# Mutating a minibinder against a Euzebya DUF2344 protein

The target is a DUF2344 domain-containing protein from Euzebya, and the sequence used here may cover just one of its domains.

Target sequence: MRARVRFSKAGKLRYISAIDLGRVWERALRKADLPIAYSEGFSPHPKVSFGDALPLGFGSTAEFAELTFAGPIDLADMTTRINAAFPDGIDVLDAAEVEDGAPRLGKRLQASMWVLEYTTAAGVAEAVAAMPAEGPLEVERERKGRMVTADLRPPLVGIVADGATVRAIVRHPGFIPDDAGSGPAVRADDVHSVLGIEHRPTLITRAAQGLVSDDQSGIDDALRGTTTPLVPADGSPSGTATGPSVPSPAPEEPA

Starting design, a 63-residue minibinder: MSEKLFEILDRIVAEYKAGGRASREAVKAGFAEFRAVAKEEGISEEEVDEFMKSVLRAIEREQ

Predicted starting complex, target first:
């Protein structure tokens, strides 16, 4: 039986590598005595695959993994047992069975919603409002000893301020419409860099991951399709900026 | 871990991202600060050492 899970990463687990995350999962699966299927060979490992890695230091409530169990399993029981076995900072938040022929997990992970939390609201709405309405949103950073320039405009679907937080939807590489993939991939901390806010956010969290909703106002969860909206339910956007969105095709009138 | 320890870690990661290899001394100083504060908070030396090894591996792989 194949299942997909959404899980959180918090606390000190924000600072471990993808390899160490795999070891955390392996230990928890053993401790929970869950019937995970194993690879063949001299050094079998549990059949667990992960979606896109979370950048070092970031939190998340929207990490994804696919598990292959040796037989049928009650996913509610699996969730209870593995959460009891995890160290602090990781929890399975939702789980669903994967149908044969379903698209690969990576094909459902097309965009992320990033939430940047600042110590104070001062200057946050102004910084978002000051973003250029058109043209590149360039950030310079060092990569492997060289300065590179990333442009946030192509992957940016939308960005809003809400008090001391900034929420942004950013498309992953390979899912940016009309982009040949030139230039370095945009990272969530490039959102902060473009804003020019002098203080760093206290936390950057991946709050949702999946597909950009049809109206580009949110992220449809990769597991359930539940929409997490960009604009909070009771918030007025006080400094909304958007990247170039793919123009929706003009509605075709039936003949 | 306390908010102070996470602030030190965030600074270490920021120094790593900003300067790459040129920031190695700042990263090293940040880990020394982390260890000192963790000791004051009663975190065992073994737990700190193991965690710092994990963070260093993650930093190097980000390159």
């Amino acid at each position: 039986m194949r299942a997909r899970v959404r899980f959180s990463k918090a606390g000190k687990l924000r600072y471990i590598s993808a390899i160490d995350l795999g070891r955390v999962w392996e230990r928890a699966l053993r401790k929970a005595d869950l019937p995970i299927a194993y690879s063949e060979g001299f050094s079998p490992h549990p059949k667990v695959s992960f979606g896109d890695a979370l950048p070092l230091g970031f939190g998340s409530t929207a990490e994804f993994a696919e598990l292959t169990f040796a037989g049928p399993i009650d996913l509610a029981d699996m969730t209870t047992r593995i959460n009891a076995a995890f160290p602090d900072g990781i929890d399975v938040l939702d789980a669903a069975e994967v149908e044969d022929g379903a698209p690969r997990l990576g094909k459902r992970l097309q965009a992320s919603m990033w939430v940047l939390e600042y110590t104070t609201a001062a200057g946050v709405a102004e910084a978002v409002a000051a973003m250029p309405a058109e043209g590149p949103l360039e950030v310079e950073r060092e990569r492997k000893g060289r300065m590179v320039t990333a442009d946030l405009r192509p992957p940016l679907v939308g960005i809003v301020a809400d008090g001391a937080t900034v929420r942004a939807i950013v498309r992953h590489p390979g899912f940016i419409p009309d982009d040949a993939g030139s230039g370095p991939a945009v990272r969530a901390d490039d959102v902060h860099s473009v804003l020019g806010i002098e203080h760093r956010p206290t936390l950057i969290t991946r709050a949702a991951q999946g597909l950009v909703s049809d109206d580009q106002s949110g992220i449809d969860d990769a597991l359930r399709g539940t929409t997490t909206p960009l604009v909070p339910a009771d918030g007025s956007p006080s400094g909304t900026a958007t990247g170039p969105s793919v123009p929706s095709p003009a509605p075709e009138e039936p003949a | 871990m306390s908010e102070k320890l996470f602030e030190i870690l965030d600074r270490i990661v920021a120094e790593y991202k900003a300067g790459g290899r040129a920031s190695r001394e700042a990263v090293k100083a940040g880990f020394a600060e982390f260890r000192a504060v963790a000791k004051e908070e009663g975190i065992s030396e073994e737990e700190v050492d193991e965690f710092m090894k994990s963070v260093l591996r993650a930093i190097e792989r980000e390159q």

The site spans the target's K12 to R23, a loop carrying L56, and charged residues such as R187 and D189. The starting binder meets it mainly with helices 1 and 3.

All structures here are computed, and each effect comes from comparing modelled interfaces rather than from measurement. Every candidate is made from the running best and judged against it. Mutations always refer to the binder.

## R61E

R61, in helix 3, hydrogen-bonds to target S17 and rests against S17 and I19. Changing it to glutamate gives a large predicted gain.

E61 keeps the S17 bond and adds hydrogen bonds to the backbone of target A18 and I19. Backbone NH groups near the start of a helix are good partners for a carboxylate, which probably explains the gain. R61E is carried forward.

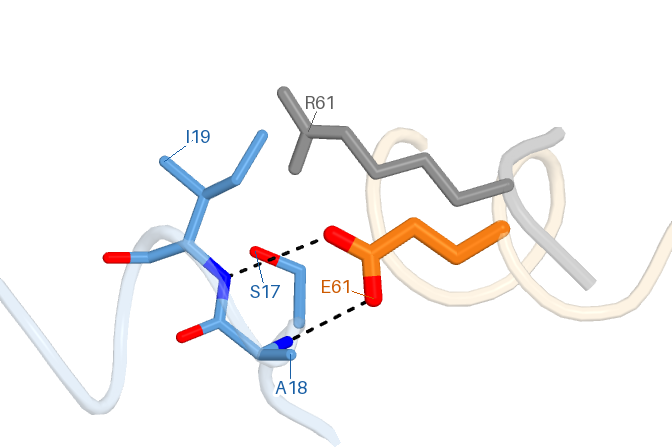
R61E beside target S17, A18 and I19, with the old side chain gray, the new one orange and target residues blue. Here and below, any dashes link polar atoms that lie close in one sampled model; only those that persist from model to model count as bonds in the text.

## D10Q

In helix 1, D10 forms a salt bridge with target R14 and a hydrogen bond with Y15. Glutamine here is predicted to be strongly deleterious.

Q10 only grazes target Y15 and T202, and binder F51 loses its contact with Y15. Removing the charge that pairs with R14 may loosen this part of the interface.

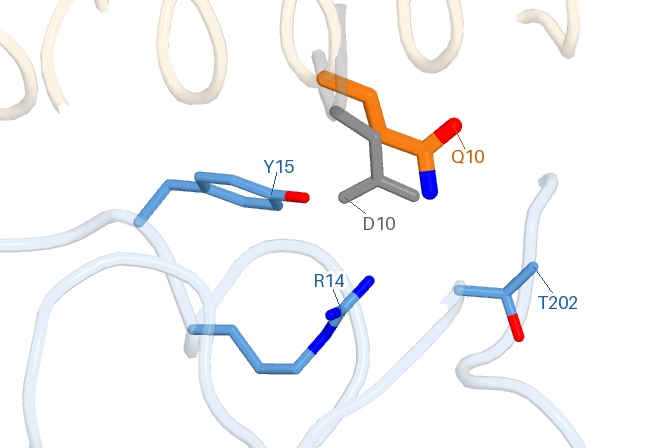
D10Q with target R14, Y15 and T202.

## E62L

E62, near the end of helix 3, lies against target L56 and hydrogen-bonds to its backbone. The leucine candidate shows a predicted loss.

L62 still touches L56, but its side chain cannot form hydrogen bonds, and binder E61 also loses its bond to target I19. Hydrophobic contact alone apparently does not compensate.

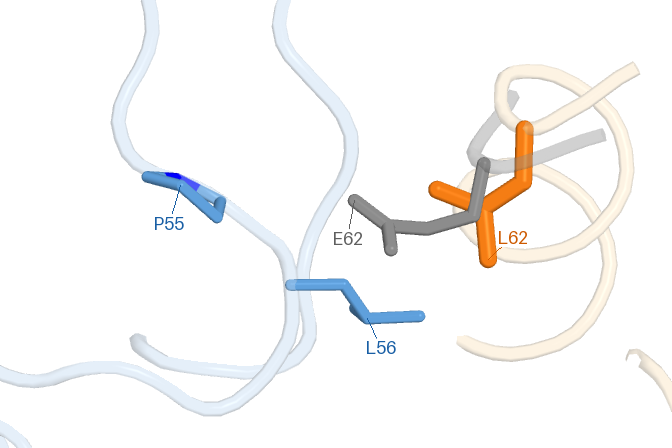
E62L with target P55 and L56.

## A18K + S54I + I59L

Binder A18, in helix 1, has no lasting target contact. In helix 3, S54 hydrogen-bonds to target D20, and I59 skims L56. Together the mutations are predicted to be beneficial.

K18 lies against target E142 and forms backbone-to-backbone hydrogen bonds with K144 and G145. I54 meets target I16, while L59 and binder A58 settle against L56. Better hydrophobic packing and a foothold on another loop plausibly outweigh the loss of E61's bonds to the target backbone, though no single mutation can be credited. All three join the running best.

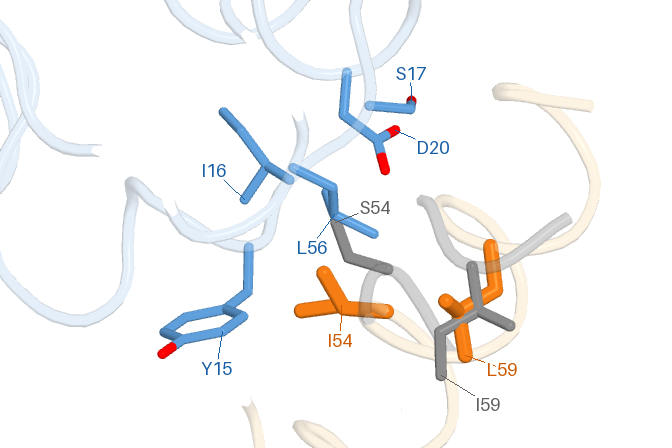
S54I + I59L with target Y15, I16, S17, D20 and L56.

## F6D + M52E + A58G

F6, in helix 1, touches target G11 and Y15. In helix 3, M52 makes no persistent contact, and A58 nestles against target I16, S17 and L56. The result is a large predicted loss.

D6 pairs with target R14 and hydrogen-bonds to Y15, but binder D10 loses its Y15 bond and pairs with target R200. G58 makes only faint contact, and E52 stays off the interface. The two nearby aspartates may compete, but the cause is not isolated.

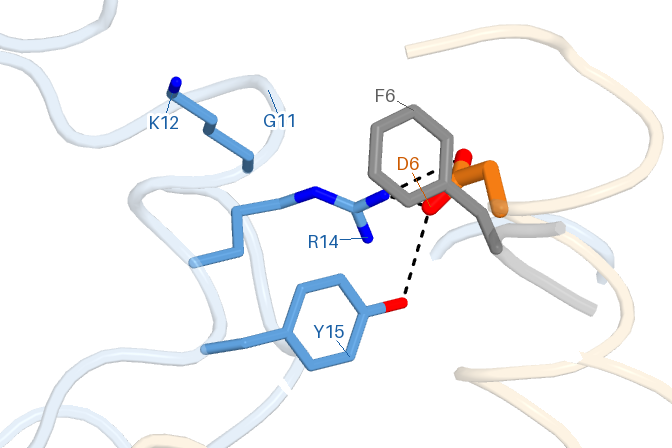
F6D with target G11, K12, R14 and Y15.

## R57Y + A58V

R57, in helix 3, forms a salt bridge with target D20 while sitting near the like-charged R23. Its neighbor A58 contacts target I16, S17 and L56. This pair is predicted to be highly deleterious.

The model cannot place the binder with confidence. Tyrosine gives up the charge pair, and branched valine may crowd a tight spot, so either could be responsible.

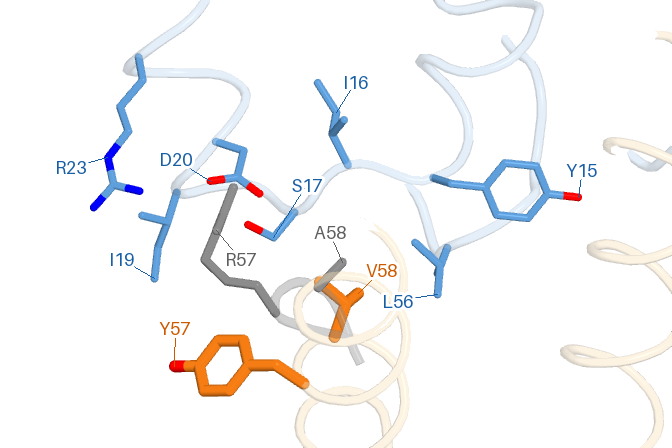
R57Y + A58V with target Y15, I16, S17, I19, D20, R23 and L56.

## D10Q + A14E + E62Q

D10 hydrogen-bonds to target Y15, binder A14 in helix 1 has no stable contact, and E62 bonds to the backbone of target L56. A large predicted loss follows.

The binder shifts position. E14 now bonds to Y15 while Q10 leans on it, and Q62 keeps the L56 bond and reaches target P55 and R187. Binder K18, however, loses target E142 and K144. The new contacts seem to come at the expense of a better overall fit.

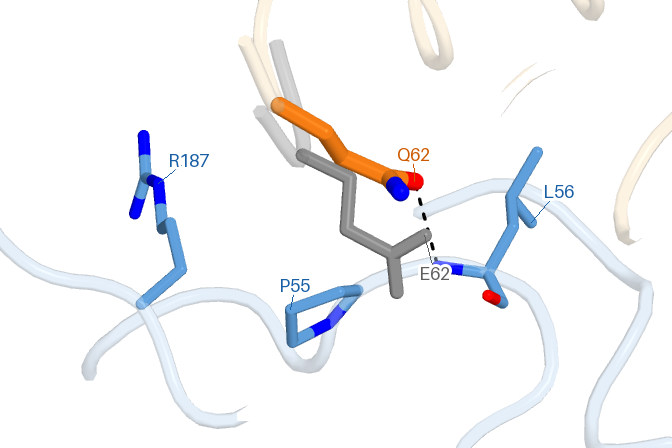
E62Q with target P55, L56 and R187, the old binder overlaid on the new pose.

## K18Y + G19Q + L59I

K18 holds target E142, K144 and G145, while G19, in the following loop, brushes the latter two. L59 sits against target L56. The candidate is predicted to be deleterious.

Y18 turns to hydrogen-bond with target D189 and R200, Q19 grazes E142, and I59 has little contact with L56. Giving up the backbone pairing and the leucine's closer fit probably costs more than tyrosine adds.

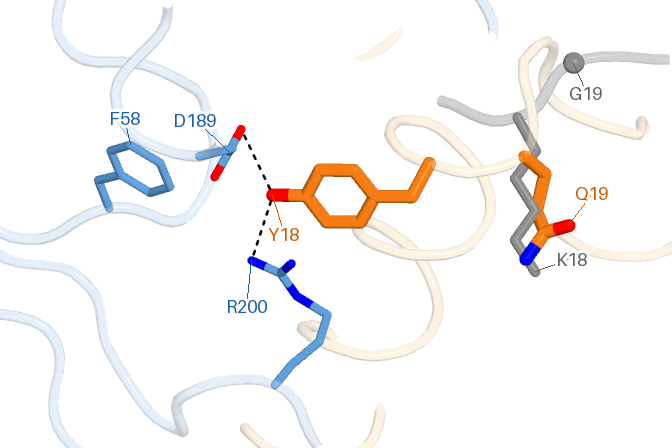
K18Y + G19Q with target F58, D189 and R200, the old binder overlaid on the new pose.

## F51N + L59N

In helix 3, F51 packs against target K12 and Y15, and L59 against L56. Two asparagines bring a large predicted loss.

No reliable pose emerges. Small polar side chains are presumably poor substitutes for the nonpolar surfaces that cover Y15 and L56.

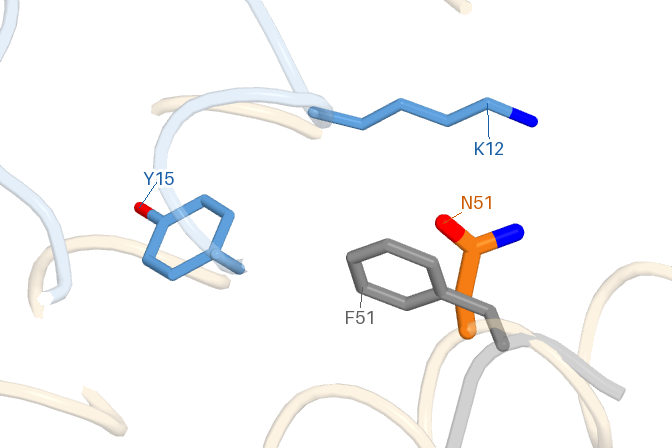
F51N with target K12 and Y15.

## G19L + V55A + L59V

G19 lightly touches target K144 and G145. In helix 3, V55 grazes target Y15, and L59 contacts L56. The combination is predicted to be strongly deleterious.

The binder's placement becomes uncertain. Shorter side chains at 55 and 59 may leave gaps, and leucine may strain a loop that relies on glycine's flexibility.

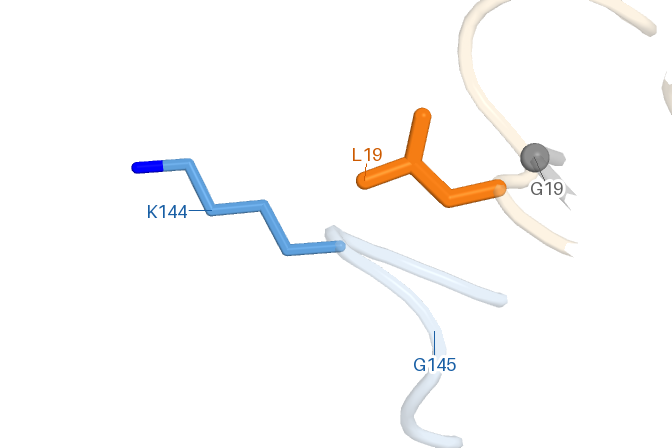
G19L with target K144 and G145.

## D10Q on the updated design

D10Q is now tested alone in the design carrying K18, I54 and L59, where D10 hydrogen-bonds to target Y15. Again there is a large predicted loss.

This time no pose is convincing. The lost hydrogen bond seems a small cause for such an effect, so removing negative charge near target R14 may also matter.

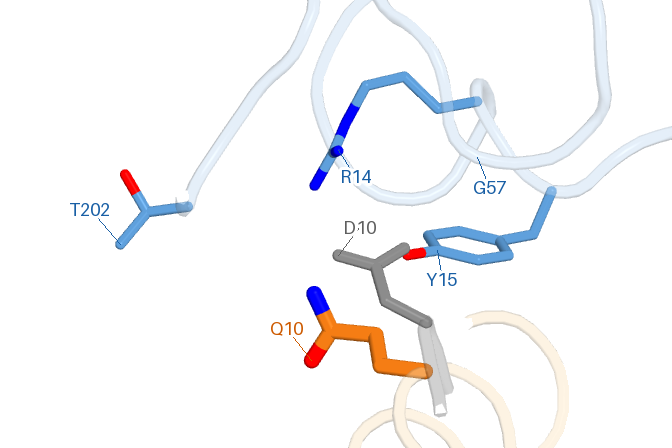
D10Q with target R14, Y15, G57 and T202.

## G19A + A58S + E61K

G19 skims target K144 and G145, A58 contacts I16, S17 and L56, and E61 bonds to S17 and touches I19. The predicted loss is large.

Binder A19 makes little contact, while S58 adds hydrogen bonds to the backbone of target Y15 and S17. K61 pairs with target D20 but loses the S17 bond and approaches R23. Since glutamate also outperformed arginine at 61, a positive charge probably suits this spot poorly.

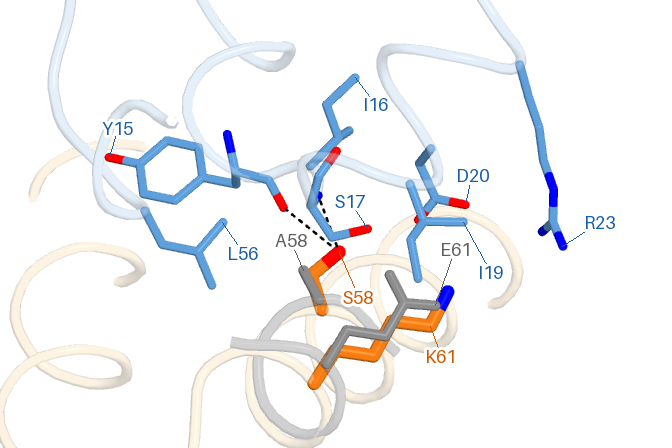
A58S + E61K with target Y15, I16, S17, I19, D20, R23 and L56.

## M1L + D10N + K18A

The N-terminal M1 touches target K12, D10 bonds to Y15, and K18 engages E142, K144 and G145. These mutations are predicted to be highly deleterious.

L1 retains K12, and N10 bonds to Y15 and the backbone of target T202. Binder A18 only brushes E142 and G145. Losing the hold on that loop, the charge at 10, or both could account for the result.

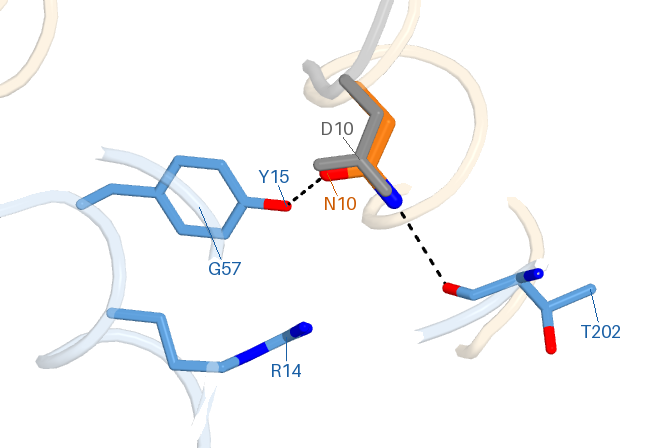
D10N with target R14, Y15, G57 and T202.

## F6D + D10Q + E40A

F6 contacts target G11 and Y15, D10 bonds to Y15, and E40, in helix 2, has no regular target contact. The trio produces a predicted gain.

D6 forms a salt bridge with target R14 and a hydrogen bond with Y15. Q10 bonds to both Y15 and the backbone of target G57, while A40 remains off the interface.

F6D and D10Q have each appeared in unfavorable candidates, but together they move a negative charge one helical turn instead of adding or removing one. That may free position 10 for glutamine, although a contribution from E40A cannot be excluded. All three are kept.

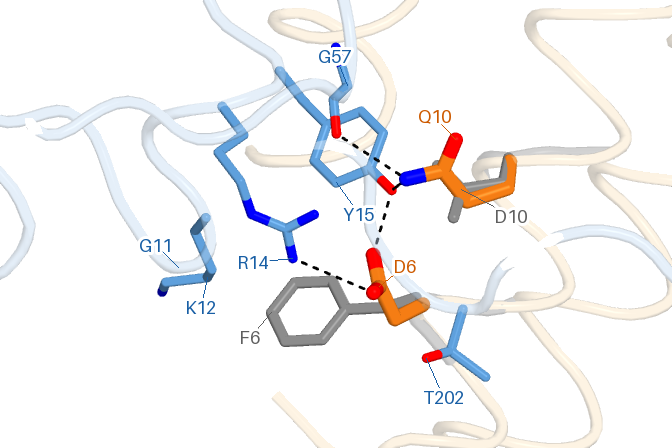
F6D + D10Q with target G11, K12, R14, Y15, G57 and T202.

## Q10M + R57E

Q10 hydrogen-bonds to target Y15 and G57, and binder R57 pairs with target D20. Replacing both gives a large predicted loss.

The model finds no dependable pose. Methionine cannot reproduce glutamine's hydrogen bonds, and E57 would face the like-charged D20, so both changes are suspect.

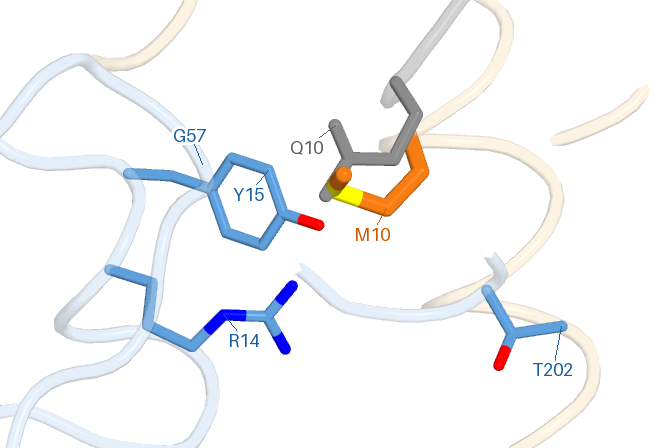
Q10M with target R14, Y15, G57 and T202.

## L9I + V13A + K17P

Along helix 1, L9 touches target Y15, and V13 touches Y15 and L56. K17 forms a salt bridge with target D189 and a backbone hydrogen bond with K144. This set is predicted to be strongly deleterious.

I9 keeps its contact, but A13 loses Y15 and scarcely reaches L56. P17 retains the backbone bond without the salt bridge. Thinner packing and the missing charge pair are likely causes, and proline may also distort the helix.

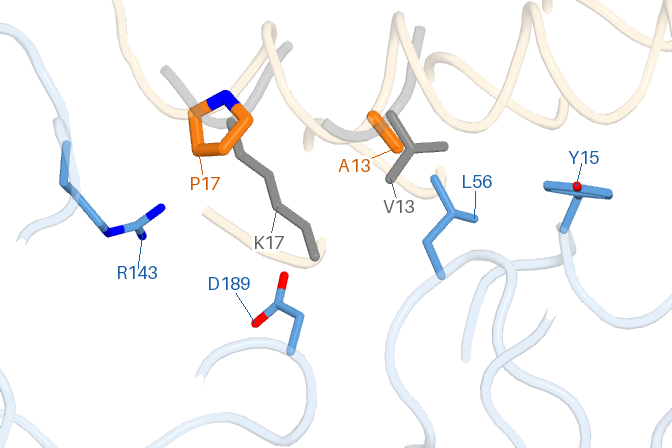
V13A + K17P with target Y15, L56, R143 and D189.

## A58G + E62M

A58 rests against target I16, S17 and L56, and E62 bonds to the backbone of L56. The pair is predicted to be beneficial.

G58 only skims the target. M62 lies against L56, and its backbone hydrogen-bonds to target R143, while binder E61 loses its S17 bond. Flexible methionine may fit where leucine did not, but A58G also appeared in an unfavorable candidate, and the contacts do not clearly explain the gain. Both mutations are carried forward.

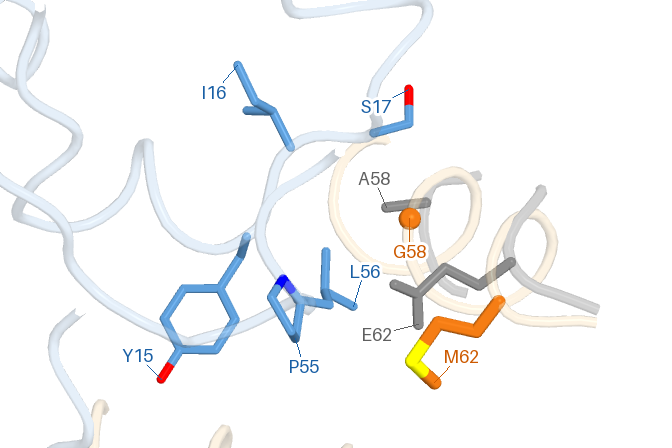
A58G + E62M with target Y15, I16, S17, P55 and L56.

## The resulting design

The best design overall is: MSEKLDEILQRIVAEYKKGGRASREAVKAGFAEFRAVAKAEGISEEEVDEFMKIVLRGLEEMQ

It carries F6D + D10Q + A18K + E40A + S54I + A58G + I59L + R61E + E62M. Its interface is confidently modelled and represents a large predicted gain over the start.

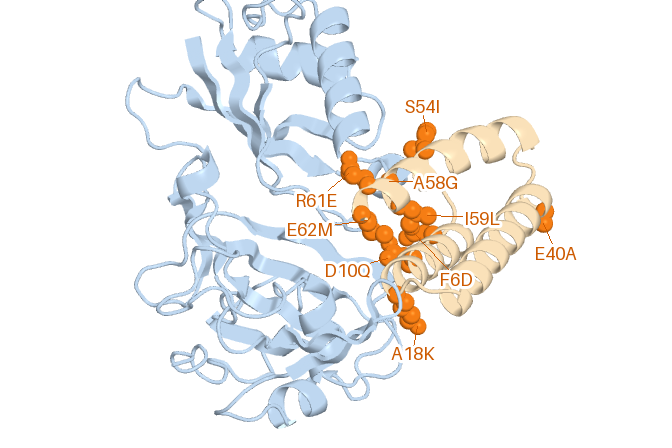
The final complex, with the target pale blue, the binder pale orange and side chains that differ from the start as orange spheres.

## What this target wants from a binder

The predictions favor nonpolar cover for target Y15, I16 and L56. Binder L9, V13 and F51 surround Y15, I54 meets I16, and L59 and M62 contact L56. Position 58 appears to suit alanine or glycine.

Around this core, they favor well-placed polar groups. Glutamate at 61, facing the backbone of target A18 and I19, is the best-isolated improvement. Helix 1 seems to need an acid near target R14, with D6 alongside Q10 the preferred arrangement. Binder K17 and R57 pair with target D189 and D20, and K18 holds the loop at target K144 and G145.

The predictions disfavor a positive charge at 61, leucine at 62, and neutralizing position 10 without an acid at 6. Candidates that shrink the hydrophobic core or replace G19 or the basic residues at 17, 18 and 57 also fare worse, though those changes were tested only in combination.